Side-chain replacements in a minibinder against a TfoX N-terminal domain

The site on this TfoX N-terminal domain-containing protein posed a problem of mixed chemistry. Its strands and loops presented methionines, leucines and aromatic rings among several arginines, so a binder had to cover nonpolar surface while leaving charged groups either solvated or paired. All structures and changes in binding described here were computed from predicted interfaces, not measured.

The target sequence was: MTTDAPTPRDALAGRVLELMAPWQNVRELRMFGGQSFMVDERLAVAVRRNGDLLVHTDPAAYNELIRRGGEPANMGSDRPMGTRWLTVPFHRLQDEEELAYWIKVGVDSRNV

The starting minibinder, of 80 residues, was: MTKLVERLVKYLEKKGELFYAYFIVLFYQAMSAAGPEYVDDLKKIKNSAKKKKLDPKIIKMLKQLIPEFKQYVKEERAKQ

Computed backbone of the complex, before any changes:
């Protein structure tokens, strides 16, 4: 089967799916130009159209995760969407170990 | 529309509806690439919320968001 060259979203989504093999009950849902990944029907991460990763977070860990390289998920340039969400920019996700780290952050916090 | 989205997300989180809060955050961050399919996605979210019988205030805000977003898309295209 021949496919078109993947967009940044589709390429990252493929890597996310592969890295989520250790978890059971993973489900994908495409909405709003992104691809979201759920574990046990709980949202963990989403791959955005531009290739950034939106990650669910535990509010207690939020500041530490920002220091680790996460960025506030914003509704405008200076309006963060609270401490349950962060964005990891695409340039930080090239290393598979780094991508796996952020996926686990999202999966581990999915019930908080 | 930004104000409505902020209120909706905060209320969803207050009520423990993190699934819906997540998708509204994703919608907001994607809406600069807005097209007709995003209206359909908002309708799917609204219909899911109605079927799950979420708090009526949530349903009301979702219903309000759809025409406001349609107007936003119309205004943005008129600038081109």

In the starting model, the binder's second helix lay across the target's strands, its third helix met target M31, F32 and G33, and its first reached target M75, R79, M81 and W85. Each candidate was made from the running best, initially this design, and compared with it.

The variant with F to I at position 23 was predicted to bind about as well. In the second helix, phenylalanine had contacted target L29, M31, F32, S36 and L43, whereas isoleucine kept only L29 and F32. The ring's wider reach therefore seemed dispensable, though the replacement was not retained.

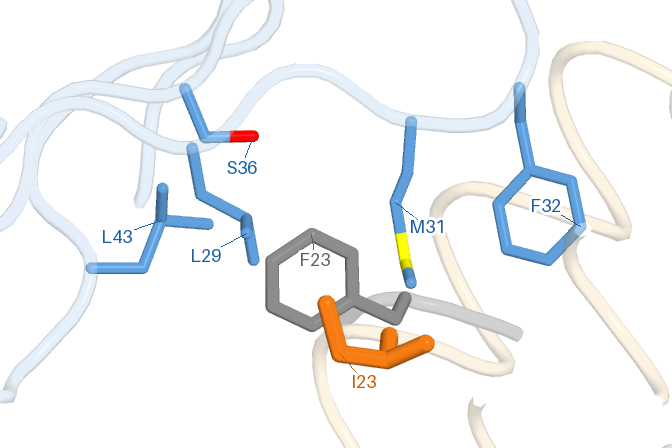
F to I at position 23, with the old side chain gray, the new one orange, and target L29, M31, F32, S36 and L43 blue. In every panel, a dashed line is a polar contact in that particular model; a bond that most other predictions lack is treated as absent in the text.

With L to F at position 42, the binder was expected to hold the target just as strongly. This third-helix leucine had rested against target F32, but phenylalanine found no steady partner. The pose shifted, and new contacts, including binder Y22 with target M38 and R42, may have offset the losses.

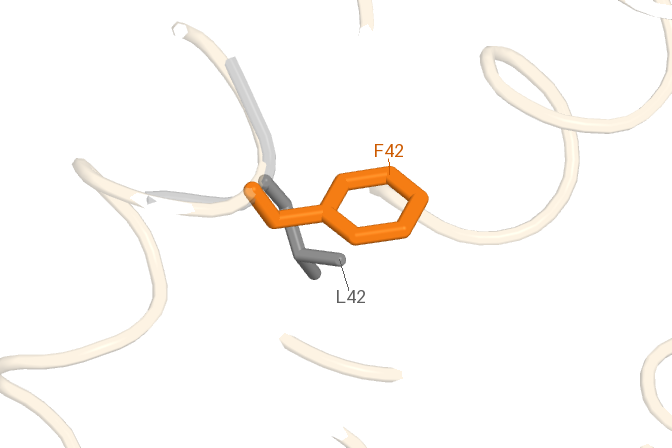
L to F at position 42, with the old binder laid onto the new pose.

For V to L at position 25, the computed verdict was neutral. This second-helix side chain stayed against target M81 and exchanged W85 for M75, apparently an even trade of nonpolar partners. The starting design remained the running best.

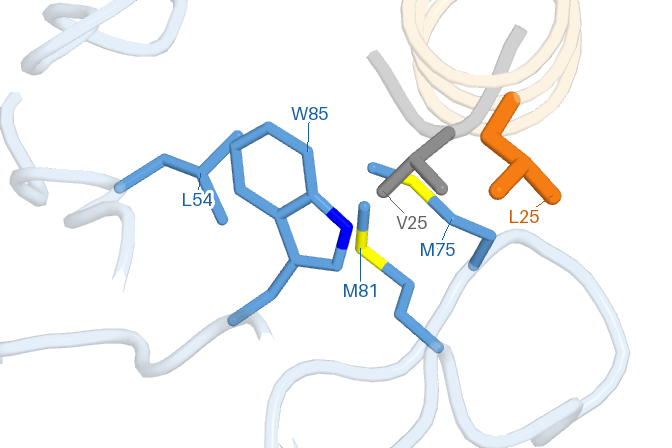
V to L at position 25, with target L54, M75, M81 and W85.

The candidate carrying G to D at position 35 was judged beneficial in the model. Neither residue in this binder loop touched the target steadily, and binder Y38 lost its hydrogen bond to the backbone of target F32, so the contacts did not explain the gain. Longer-range attraction to target R49 was one possibility. Binder D35 was carried forward.

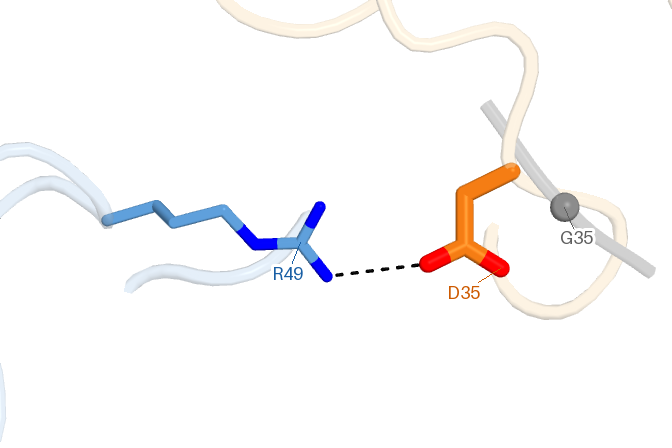
G to D at position 35, with target R49.

Replacing L with V at position 18 amounted to a neutral change in predicted binding. The second-helix leucine had lain against target R84, while the shorter valine only grazed target H56. Added packing between binder E6 and target R79 may have compensated.

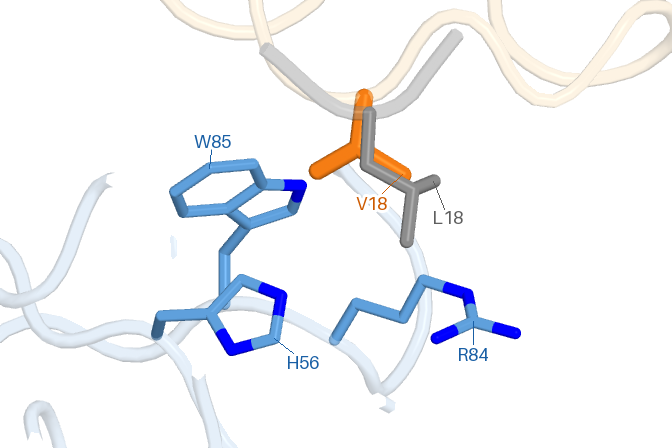
L to V at position 18, with target H56, R84 and W85.

The modelled effect of F to Y at position 23 was unfavorable. Tyrosine retained target L29 and M31 but lost F32, S36 and L43. Because isoleucine had shed contacts without penalty, the likelier cause was the cost of placing a hydroxyl in largely nonpolar surroundings.

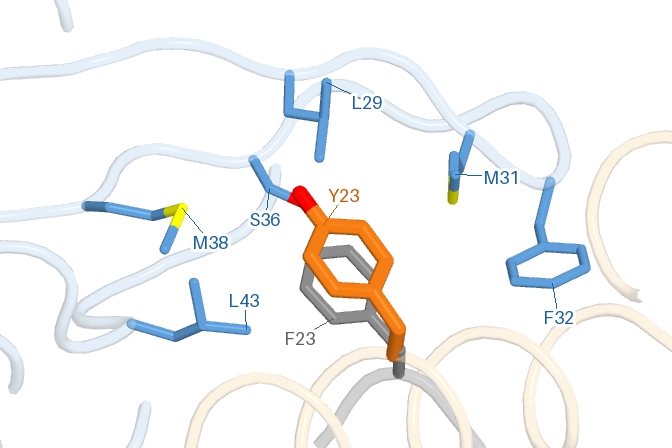
F to Y at position 23, with target L29, M31, F32, S36, M38 and L43.

The variant with F to T at position 27 was predicted to bind far worse. The second-helix phenylalanine had packed against target F32, and with threonine the binder could not be placed reliably. A small polar side chain presumably could not substitute for the packing between two rings.

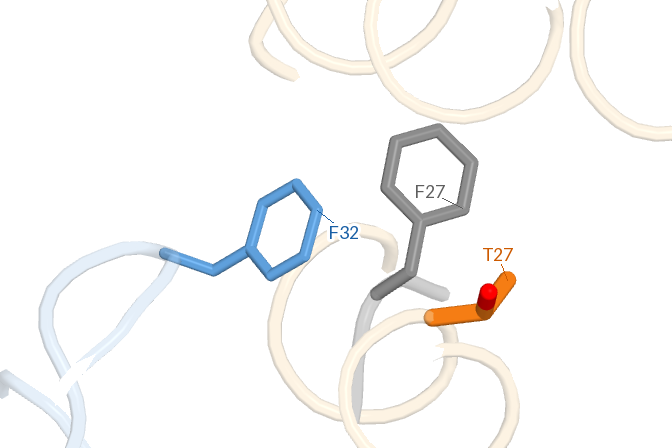
F to T at position 27, with target F32.

After L to S at position 42, the binder was expected to hold the target much less strongly. Leucine had met target F32, whereas serine left the binding geometry uncertain. Since phenylalanine had been tolerated here without a steady target contact, hydrophobic bulk may have mattered partly for supporting the binder's own helices.

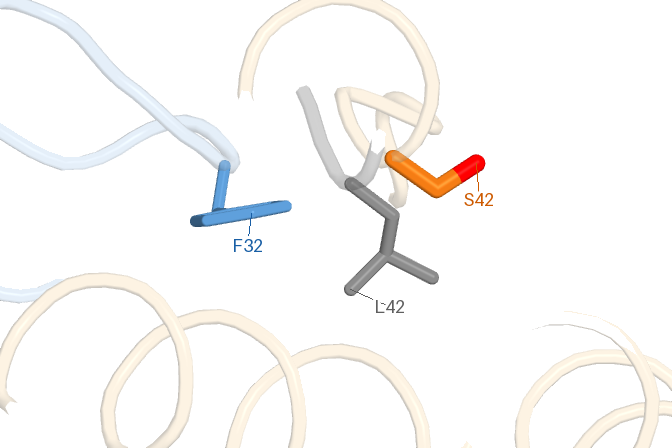
L to S at position 42, with target F32.

For Y to D at position 22, the computed verdict was a gain. Tyrosine in the second helix had covered target L43, A46, L54 and W85. In a shifted pose, aspartate formed a salt bridge with target R42 and a hydrogen bond to the backbone of L43, against which it still packed. These polar partners plausibly repaid the loss of the ring, and binder D22 joined D35 in the running best.

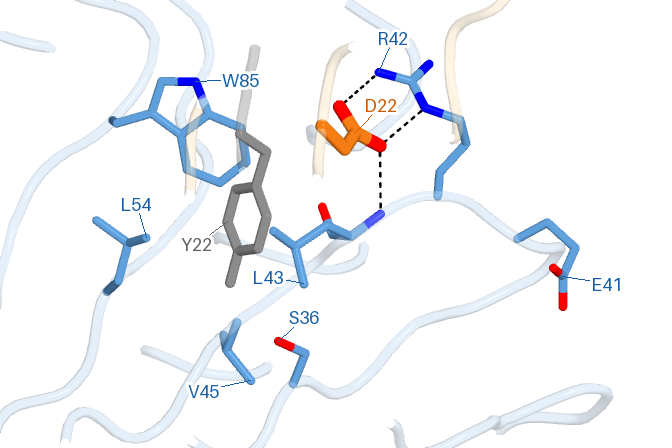
Y to D at position 22, with target residues including R42, L43, L54 and W85.

The candidate carrying A to E at position 33 was judged inconsequential in the model. Alanine in the second helix had made no lasting contact, and glutamate paired with target R49. Binder Q29 meanwhile lost target L54 and A73, which may have cancelled any benefit from the salt bridge.

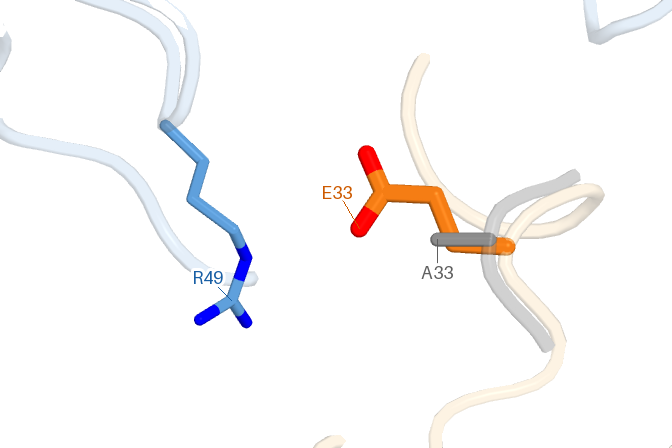
A to E at position 33, with target R49.

The replacement of D to Q at position 35 left predicted binding about level. In the running best, which now carried D22, the loop aspartate formed a salt bridge with target R49. Glutamine simply lay against that arginine, suggesting that the charge was not essential. Aspartate was kept.

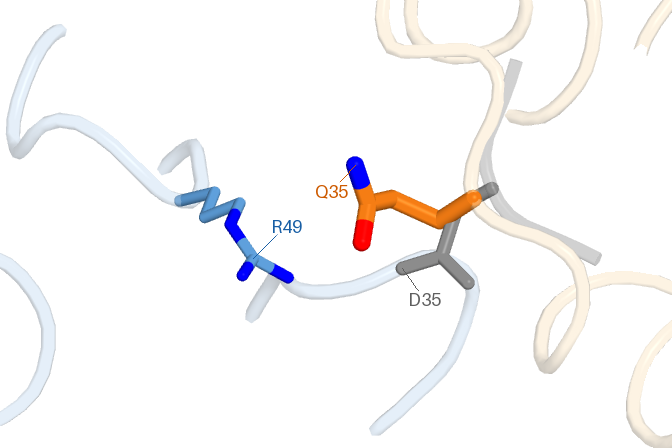
D to Q at position 35, with target R49.

The modelled effect of Y to E at position 28 was negligible. This second-helix tyrosine had only brushed target R79, whereas glutamate formed a salt bridge with it and contacted target M81. The cost of stripping water from the charges may have consumed what their pairing offered.

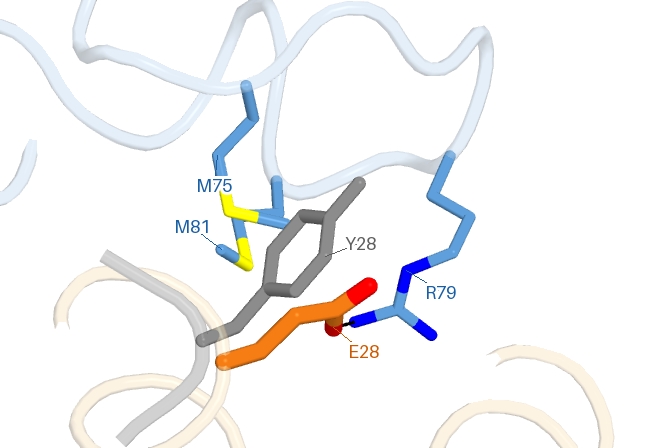
Y to E at position 28, with target M75, R79 and M81.

The variant with V to F at position 25 was predicted to bind about as well. Both side chains met target M81 and W85, and a salt bridge appeared between binder E6 and target R79. Together with the leucine result, this suggested a position that accepted extra nonpolar bulk without rewarding it.

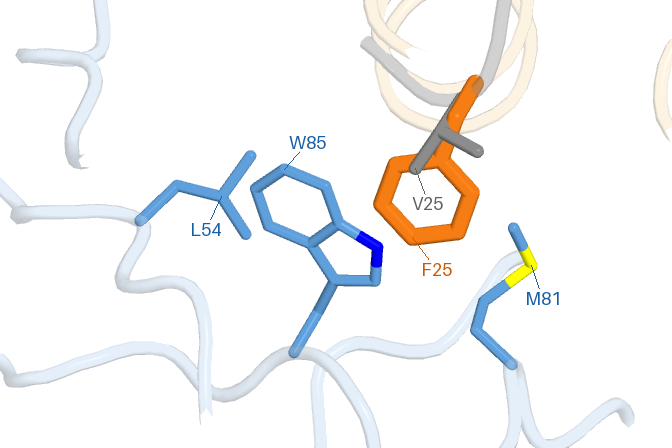
V to F at position 25, with target L54, M81 and W85.

When L to S at position 42 was applied to the binder carrying D22, it was expected to bind much less strongly. A leucine contact with target F32 again gave way to a complex with no dependable pose. The polar contacts at position 22 apparently could not make up for the missing hydrophobic side chain.

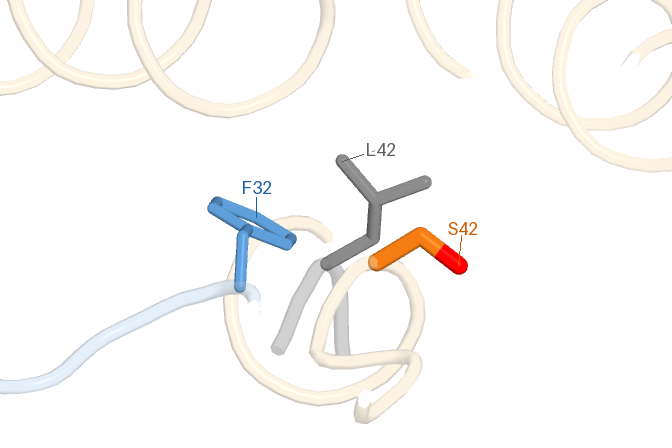
L to S at position 42, shown beside target F32.

For D to W at position 41, the computed verdict was a large loss. The third-helix aspartate had touched target M31 and F32 and hydrogen-bonded to the F32 backbone. Tryptophan preserved the packing but not the bond, and binder F23 exchanged target L29, S36 and M38 for F32. Both the missing bond and rearrangement around the bulky indole could have contributed.

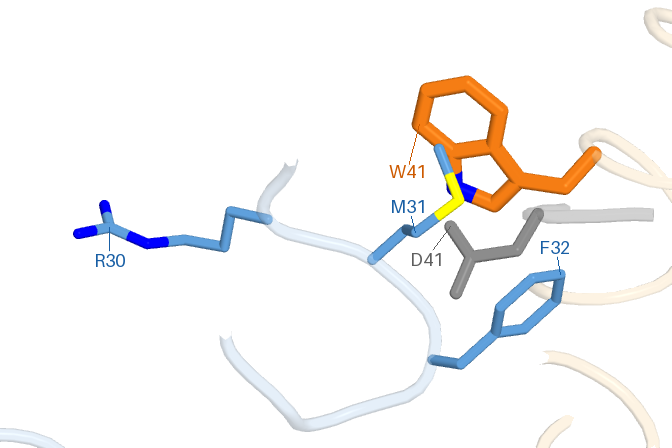
D to W at position 41, with target R30, M31 and F32.

The candidate carrying R to K at position 7 was judged inconsequential for predicted binding. Neither side chain engaged the target steadily from this first-helix position, and the positive charge was conserved.

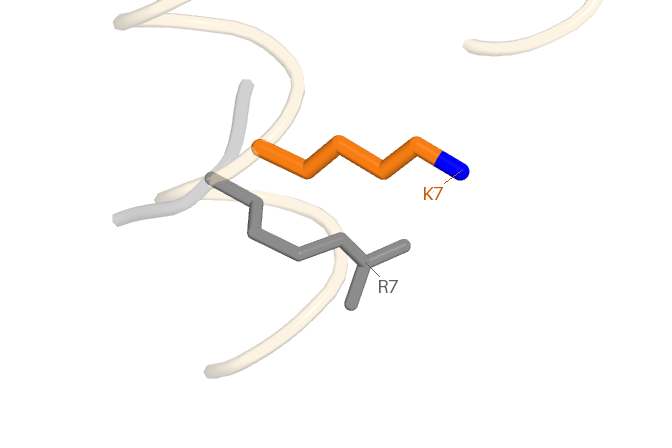
R to K at position 7 of the binder.

The replacement of F to V at position 27 amounted to a predicted setback. Valine still reached target F32, but probably covered less of its ring. The penalty was milder than with the similarly shaped threonine, consistent with a need for both size and nonpolar character, although the two were tried in different backgrounds.

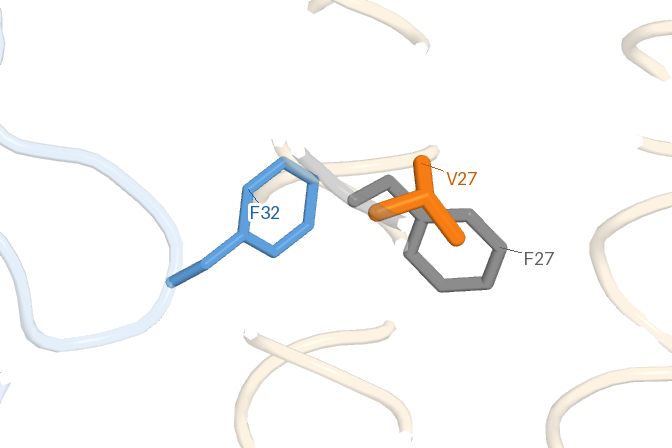
F to V at position 27, with target F32.

The modelled effect of F to L at position 23 was favorable. Phenylalanine had been lying against target L29, M31, S36 and M38, while leucine only skimmed L29, M31 and F32, so its own contacts did not explain the gain. Binder L26 newly reached target L43, perhaps because the smaller neighbor let the helix settle. Leucine was retained.

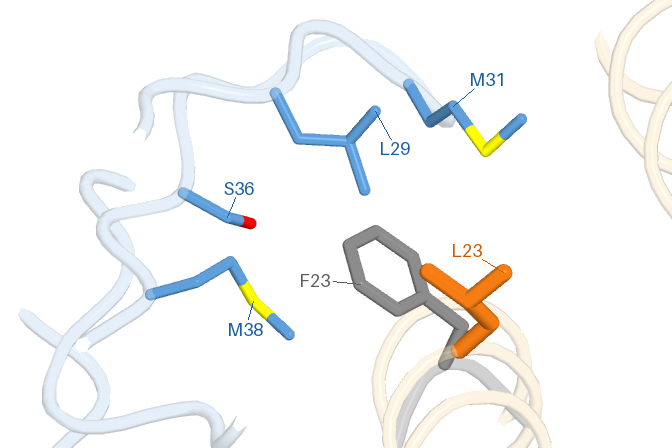
F to L at position 23, with target L29, M31, S36 and M38.

The best design overall combined G to D at position 35, Y to D at position 22 and F to L at position 23. It had a confidently modelled interface and was predicted to bind far better than the start.

Its sequence was: MTKLVERLVKYLEKKGELFYADLIVLFYQAMSAADPEYVDDLKKIKNSAKKKKLDPKIIKMLKQLIPEFKQYVKEERAKQ

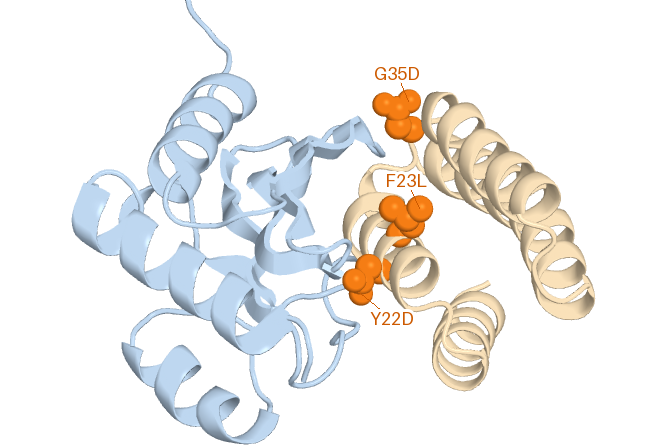
The final complex, with the target pale blue, the binder pale orange, and side chains that differ from the start as orange spheres.

Taken together, the predictions favored a hydrophobic enclosure for target F32, formed in the final model by binder L26, F27, Y38, L42 and I45. Within the binder, they preferred phenylalanine at position 27, a sizeable nonpolar residue at 42, and aspartate at 41, where it bonded to the target backbone. Along the strands, they favored aspartate at binder position 22, facing target R42 and the L43 backbone, beside leucine at 23. Aspartate or glutamine served at binder position 35, and valine, leucine or phenylalanine at 25. Extra salt bridges from positions 28 and 33 brought no predicted advantage. The binder choices to avoid, on these predictions, were small side chains at 27, serine at 42, tyrosine at 23 and tryptophan at 41.